# Designing a minibinder for an archaeal Zn-ribbon domain-containing OB-fold protein

Target sequence: MTFLERSRDPEAHKHWYGDMEASYLYSTGIAGEKFFSTLRDKGNIMGASCPKCKKVFLPPRMYCEICFSETKNWKDVGKEGKVETYSVAHVDIEGNPLDEPIVYGLIRFPRTEGGLVHVISVKPEKVKIGMKVKAKLKPKKERKGSILDIASFG

Starting binder: GRRRRRKARVFAYAVLLLQRLQRKNPDAALFLSDDDDDDDDDSPDSVFSFQALNKTPDGRYEENILRVTPSGKATLDYGGEIYTLSFDPSH

Backbone model:
Amino acid sequence: MTFLERSRDPEAHKHWYGDMEASYLYSTGIAGEKFFSTLRDKGNIMGASCPKCKKVFLPPRMYCEICFSETKNWKDVGKEGKVETYSVAHVDIEGNPLDEPIVYGLIRFPRTEGGLVHVISVKPEKVKIGMKVKAKLKPKKERKGSILDIASFG
Amino acid sequence: GRRRRRKARVFAYAVLLLQRLQRKNPDAALFLSDDDDDDDDDSPDSVFSFQALNKTPDGRYEENILRVTPSGKATLDYGGEIYTLSFDPSH
């Protein structure tokens, strides 16, 4: 699949073919750095807790928009989540058939707002909505501070 | 049900976006940031918001917001400007 259309005017429709690469000037700053450095260094998946409403945000963010409070209370959300939904990819991004299909899941963690998208190392016929999965981290020496420090959920 | 099928379809589009982001920037991560699941279940334009975190060359992380509907229309918020995108299921 490719993107067909990109327009600065939301009322105009244009077709656009090619890769959509999003490289914006904004920085997520401290929250994004905290998430990935902690994943690299400690193997923990971090959210950010609002001190007022106690909601835990994943991805972590600097402010709770409901309470207008800083969310600098970093919280380890654990490594076990549930599959909210999934998609089975039978082709790569270029449209070439894969030797084996790849399962992507939307992983939700208990008592958190949001979710994480990642590969699930379960055969397509065995993956189910509501299924518990656990993060499998790469060895510490192989971690680079990227989402790929999680090898898969399974 | 109908809501589950719509969520799965929206997620399939989000996965395609993630694959494209990671081809150029393997450090890109995709999160669900807003689940507009309290709308009328007959609405074709329910919106799901995903957040991509992309690493800049200086090692910082940027945030991009992608809103996707079950009909396959998507909007990308870039620098305060909104771009409309369509997915081509034939490719």

All structures and binding outcomes here are computed predictions, with no experiment behind them.

## The binder's outer strands and loops

Round 1 makes the change G80D in the starting binder, our reference. Gly80 sits in a loop and has no steady target contact. Would aspartate be worth keeping for binding?

Prediction: Not especially; binding barely changes. The pose shifts, but Asp80 finds no lasting partner either, which probably explains why the added charge matters so little.

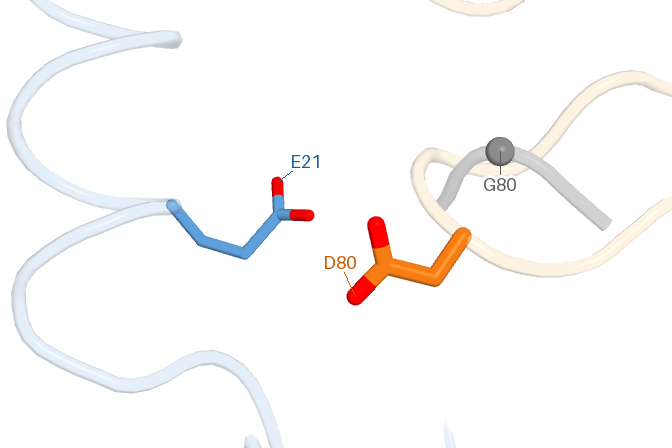
G80D near the target's Glu21, with the old binder laid onto the new pose, the old residue gray, the new one orange and the target blue. Each close-up shows one of several predicted models, with close polar atoms joined by dashes; the text follows the consensus of the predictions, so the two can differ.

Round 2 combines N64P, I82T and Y83W. Asn64, in strand 3, grazes the target's Tyr24, while Ile82 and Tyr83, in strand 5, have no steady contact. Gain, loss or no change?

Prediction: No change. None of the new residues settles against the target. Even a large tryptophan seems to add little without a surface to cover.

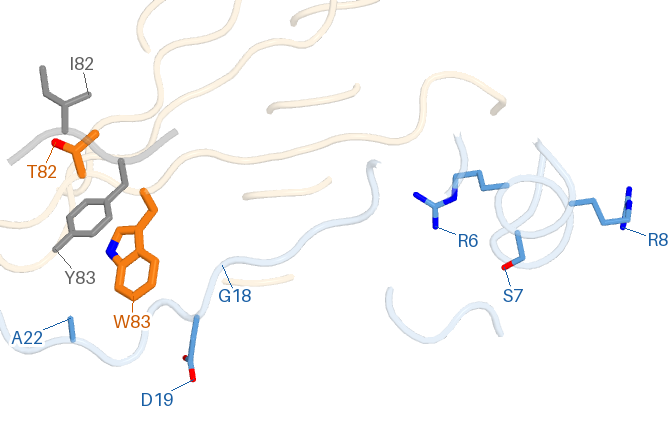
Y83W and I82T, with target residues including Arg6, Arg8 and Asp19.

Round 3 tries D35G, E62S and L76G. The loop residue Asp35 lies near the like-charged target Glu84. Glu62, in strand 3, hydrogen-bonds to the backbone of the target's Tyr24 and rests on Tyr26. Leu76, in strand 4, lies against the target's Met20. Does the association become less stable?

Prediction: No, stability is about the same. Both glycines are out of contact, and Ser62 only brushes the target's Thr28. The lost contacts may be dispensable, or relief of charge repulsion may offset them.

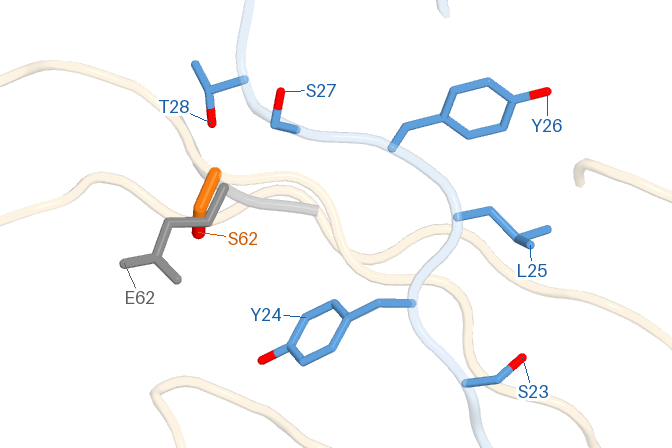
E62S beside the target's stretch from Ser23 to Thr28.

## Strand 1 and the sheet behind it

Round 4 introduces R23L, L32N and Y78L. The helix residue Arg23 leans on the target's Ile93, and Tyr78, in strand 4, on its Tyr24. Leu32, in strand 1, packs against the target's Leu106 and Arg108 and pairs backbones with Gly115. Does this variant bind more tightly than the reference?

Prediction: No, far less tightly. Leu23 still meets Ile93, but Leu78 loses contact. Asn32 keeps the backbone pairing and the contact with Leu106, and hydrogen-bonds to Arg108. Placing a polar amide against a leucine may be costly, though any of the changes could contribute.

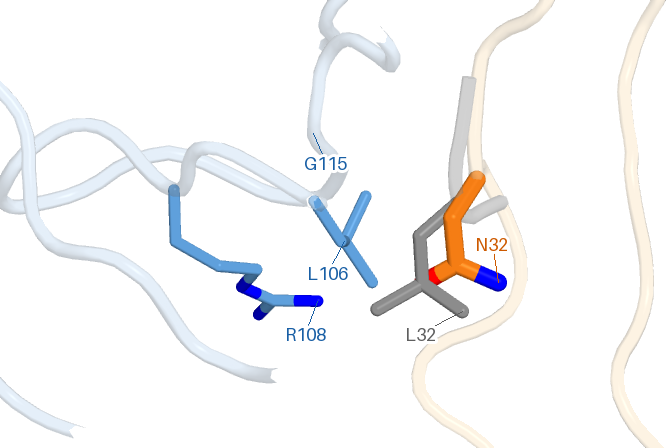
L32N with the target's Leu106, Arg108 and Gly115.

Round 5 pairs F31H with T84R. Phe31, in strand 1, nestles among the target's Phe35, Leu58, Pro59, Gly115 and Leu116. Thr84, in strand 5, skims the target's Glu5 and Arg6. Would the pair be worth keeping?

Prediction: No, binding declines sharply. The complex can no longer be modelled with confidence, so new contacts cannot be read. The likelier cause is the smaller, more polar histidine in a hydrophobic pocket, although T84R is not ruled out.

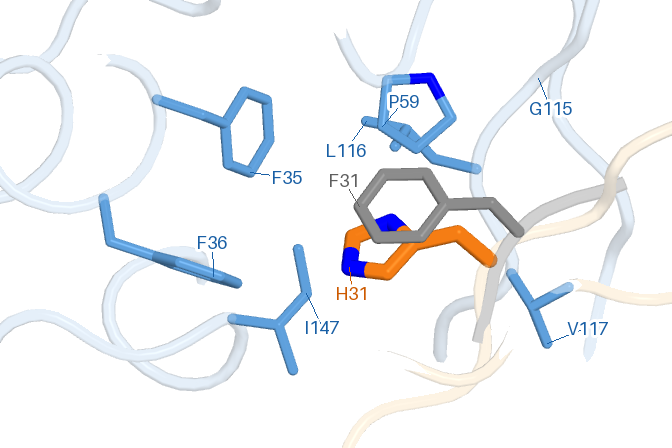
F31H with target residues including Phe35, Pro59 and Leu116.

Round 6 makes K73N in strand 4, where the lysine has no regular partner on the target. Gain, loss or no change?

Prediction: No change. Asn73 is equally unengaged, so the position appears to lie outside the working interface. A salt bridge forms elsewhere, between the binder's Asp35 and the target's Arg108, with no net benefit predicted.

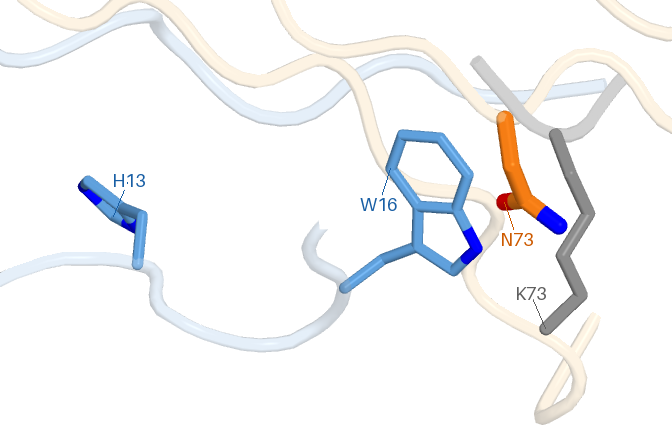
K73N with the target's His13 and Trp16.

## The helix and the sheet's periphery

Round 7 tests V15S. Val15, on the helix, sits against the target's Tyr104. Does serine make the association less stable?

Prediction: Yes, it becomes less stable. Ser15 still touches Tyr104 and adds a hydrogen bond to the target's Ser87. That bond probably fails to repay the loss of valine's nonpolar surface against the ring, since a hydroxyl must give up water to make it. The reference keeps valine.

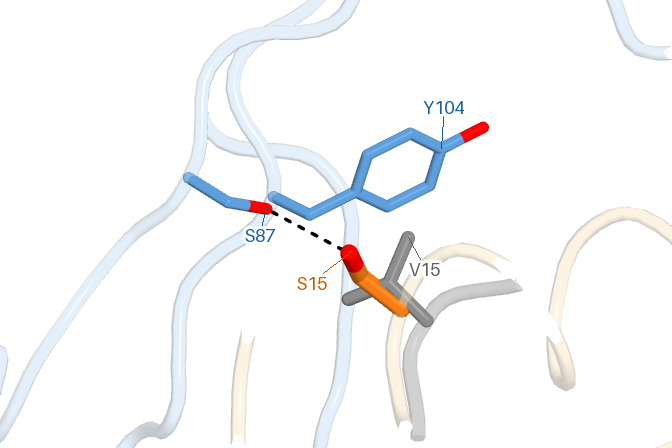
V15S with the target's Ser87 and Tyr104.

Round 8 brings G59K, D77V and Y83D, in strands 3, 4 and 5. None of the original residues holds a steady target contact. Does the variant bind more tightly?

Prediction: No, about as tightly. Asp83 forms a salt bridge with the target's Arg6, Val77 grazes its Glu21, and Lys59 stays free. Peripheral charge pairs often add little because water competes for them, which may be the case here.

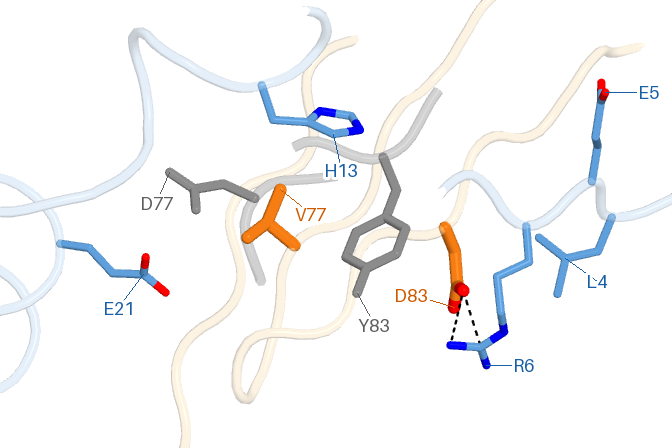
Y83D and D77V, with the old binder laid onto the new pose and target residues including Arg6 and Glu21.

Round 9 makes A12V and Q22L, both in the helix. Ala12 lightly touches the target's Ser87, and Gln22 has no lasting contact. Would these changes be worth adopting?

Prediction: No, binding declines steeply. No reliable bound arrangement emerges. Branched valine may crowd the spot where the helix approaches Ser87, but its effect cannot be separated from that of Leu22.

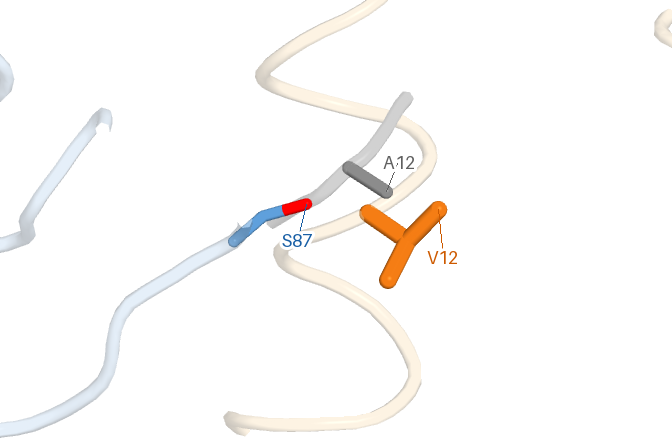
A12V with the target's Ser87.

Round 10 changes the same alanine beside the target's Ser87, this time with A12G alone. Gain, loss or no change?

Prediction: No change. Gly12 keeps the light contact as the pose shifts. Alanine's methyl group seems dispensable, consistent with a position that mainly needs to be small. The starting binder remains the reference.

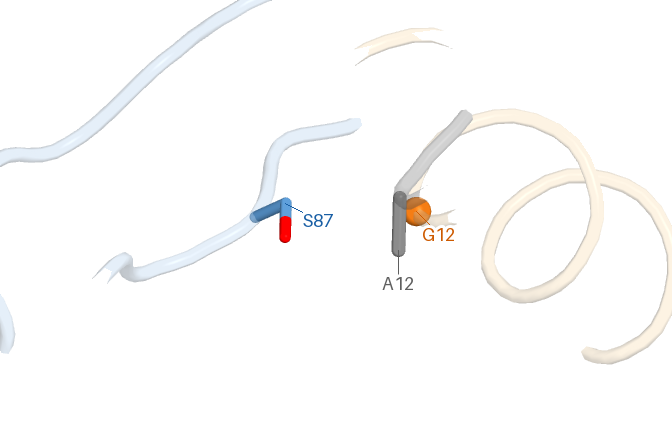
A12G with the target's Ser87.

## Strand pairing and nearby surfaces

Round 11 tests L32Y. The leucine lies on the target's Leu106 and Arg108, with its backbone bonded to Gly115. Does tyrosine make the association less stable?

Prediction: No, it becomes more stable. Tyr32 keeps the backbone pairing and the contact with Leu106, and now packs against Gly115 in place of Arg108. A flat ring can lie close over a glycine, which has no side chain in the way, and this may explain the gain. The pose also shifts, bringing the binder's Leu18 onto the target's Tyr104. L32Y joins the reference.

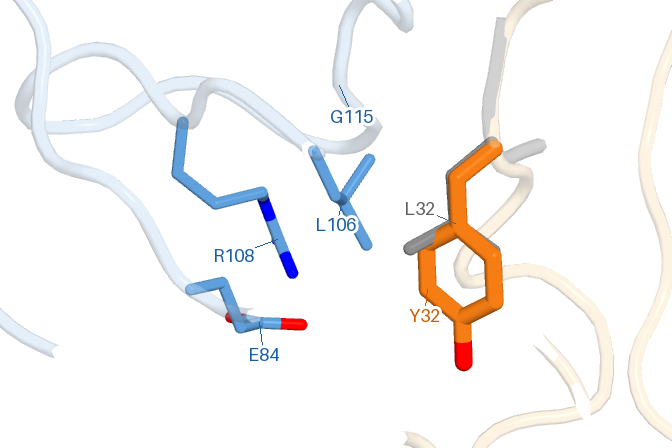
L32Y with the target's Glu84, Leu106, Arg108 and Gly115.

Round 12 applies R23S, Y32N and L76Q. In the new reference, Arg23 brushes the target's Ile93 and Glu94, Tyr32 covers its Leu106 and Gly115, and Leu76 is out of contact. Does this variant bind more tightly?

Prediction: No, less tightly. Ser23 and Gln76 only skim the target's Ile93 and Met20, respectively. Asn32 again hydrogen-bonds to Arg108 but does not cover Gly115. The binder's Asp34 also loses a salt bridge to Arg108 and a hydrogen bond to the target's Gly114 backbone. Asparagine looks a poor fit, though both variants carrying it also replace Arg23.

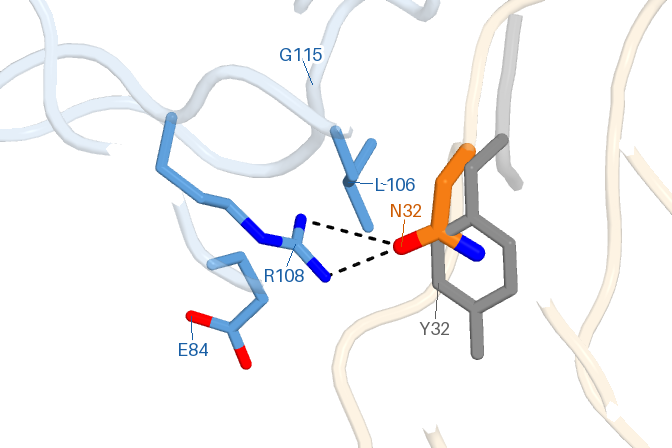
Y32N with the target's Glu84, Leu106, Arg108 and Gly115.

Round 13 takes I82T by itself. Ile82, in strand 5, has no steady hold on the target. Would threonine be worth keeping?

Prediction: Not especially; binding barely changes. Thr82 makes no lasting contact either. As in round 2, the position appears to tolerate a polar residue.

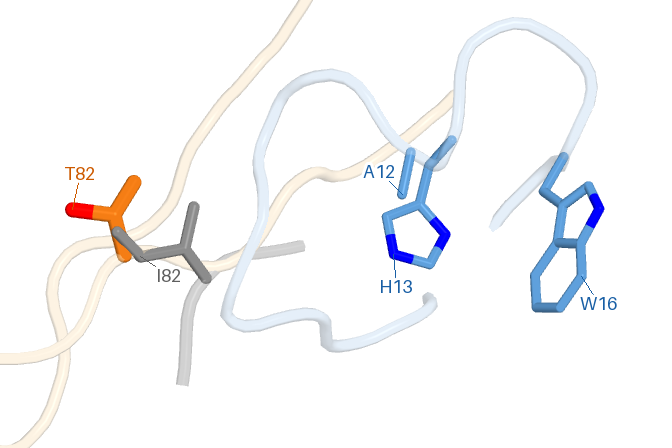
I82T with the target's Ala12, His13 and Trp16.

Round 14 makes Y61F in strand 3. The binder's Tyr61 rests against the target's Gly32, Glu33 and Phe36. Gain, loss or no change from removing its hydroxyl?

Prediction: No change. Phe61 keeps only the packing against Phe36. This suggests that the ring supplies whatever the position contributes, and the hydroxyl is optional. The reference retains tyrosine.

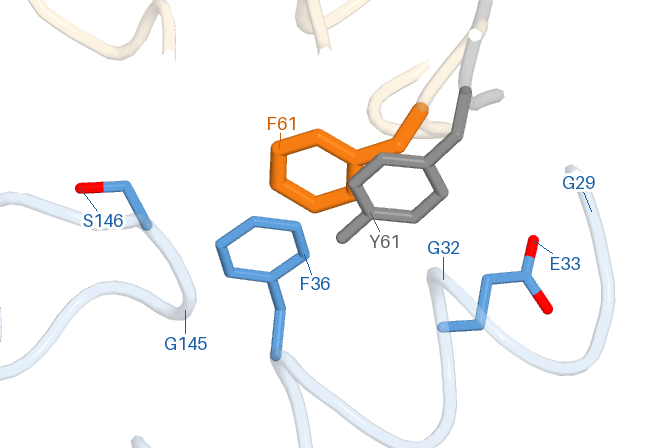
Y61F with target residues including Gly32, Glu33 and Phe36.

## The rim of the interface

Round 15 combines S33E, Y78M and S86Q. Ser33, in strand 1, and Tyr78 have no steady contact in this reference. Ser86, in strand 5, grazes the target's Phe3, Leu4 and Glu5. Does the association become less stable?

Prediction: No, it becomes more stable. The binder's Glu33 forms a salt bridge with the target's Arg61, Met78 brushes the target's Tyr26, and Gln86 is out of contact. The charge pair is a plausible contributor, but the pose shifts too, and no single change can be credited. All three enter the reference.

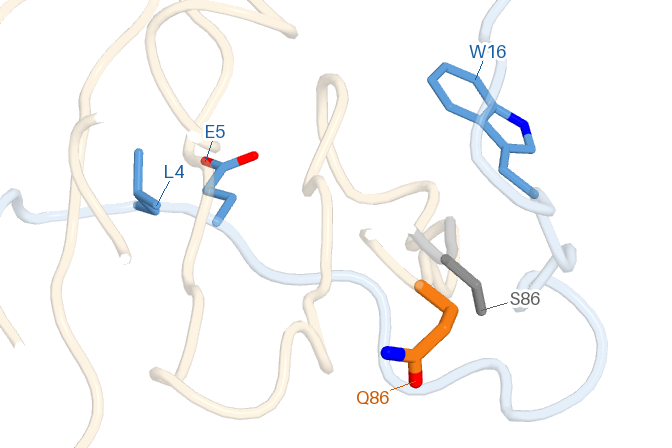
S86Q with the target's Leu4, Glu5 and Trp16.

Round 16 introduces N54I and I65P. Asn54, in strand 2, just reaches the target's Tyr24, while Ile65, in strand 3, has no steady contact. Does the variant bind more tightly than the reference?

Prediction: Yes, more tightly. Neither new residue engages the target, so direct contacts do not explain the gain. A salt bridge appears between the binder's Arg60 and the target's Glu33, perhaps through a subtle adjustment of the strands. Both changes are carried forward.

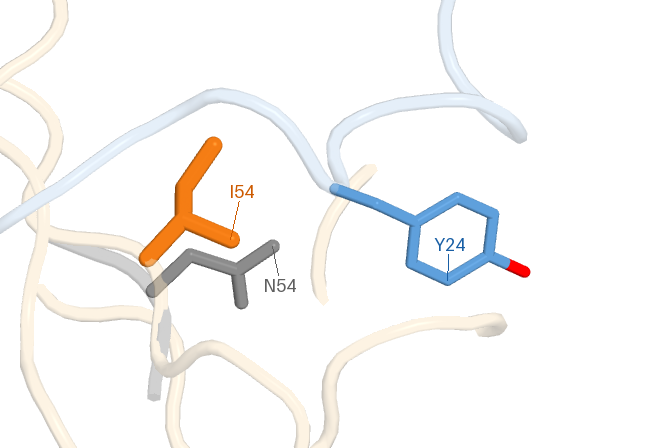
N54I with the target's Tyr24.

Round 17 makes R20E and E33S. The helix residue Arg20 lies against the target's Ile93, and the binder's Glu33 now only grazes the target's Arg61. Would the pair be worth adopting?

Prediction: Not especially; binding barely changes. Glu20 rests on the target's Phe3, and Ser33 still grazes Arg61. The salt bridge from the binder's Arg60 disappears as well. Neither charge pair from the previous two rounds therefore seems essential.

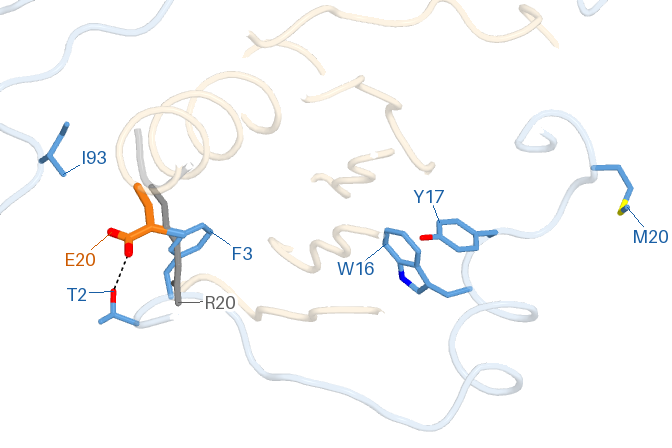
R20E with target residues including Phe3, Met20 and Ile93.

## What this target wants from a binder

The best design is that of round 16, carrying L32Y, S33E, N54I, I65P, Y78M and S86Q. It has a confidently modelled interface and is predicted to bind far better than the starting binder.

Final binder: GRRRRRKARVFAYAVLLLQRLQRKNPDAALFYEDDDDDDDDDSPDSVFSFQALIKTPDGRYEENPLRVTPSGKATLDMGGEIYTLQFDPSH

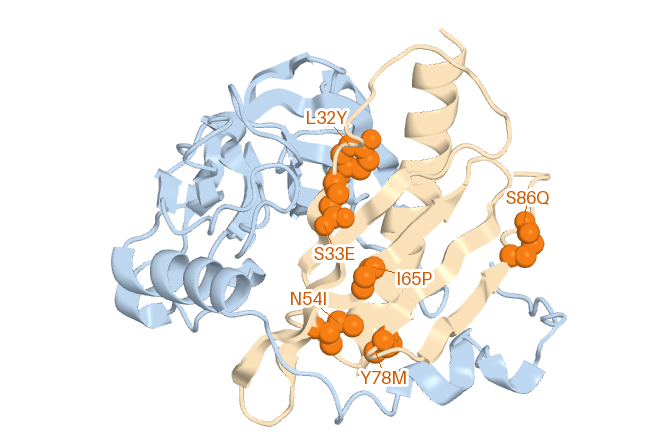
The final complex, with the target pale blue, the binder pale orange and side chains that differ from the start as orange spheres.

The predictions favor an interface carried by strand 1 and the helix. In the strand, binder positions 30 and 32 pair backbones with the target's Val117 and Gly115. Tyrosine is preferred over leucine at 32, where it covers Leu106 and Gly115, the one improvement traced to a single change. Position 31 appears to need a hydrophobic ring for the pocket formed by the target's Phe35, Leu58, Pro59 and Leu116. Nearby, either tyrosine or phenylalanine at binder position 61 suits the target's Phe36.

On the helix, the predictions favor nonpolar valine at 15 against the target's Tyr104, and alanine or glycine at 12 beside its Ser87. The binder's Phe11 lies across the target's sheet, including Tyr86, Tyr104 and Leu106, in both the starting and final models, although no round tests it.

The predictions argue against serine at 15 and, less conclusively, against histidine at 31, asparagine at 32 and valine at 12. Binder positions 73, 80 and 82 tolerate the substitutions tried, and salt bridges at the rim come and go with little consistent effect. Above all, avoid trading central nonpolar packing for a side-chain hydrogen bond.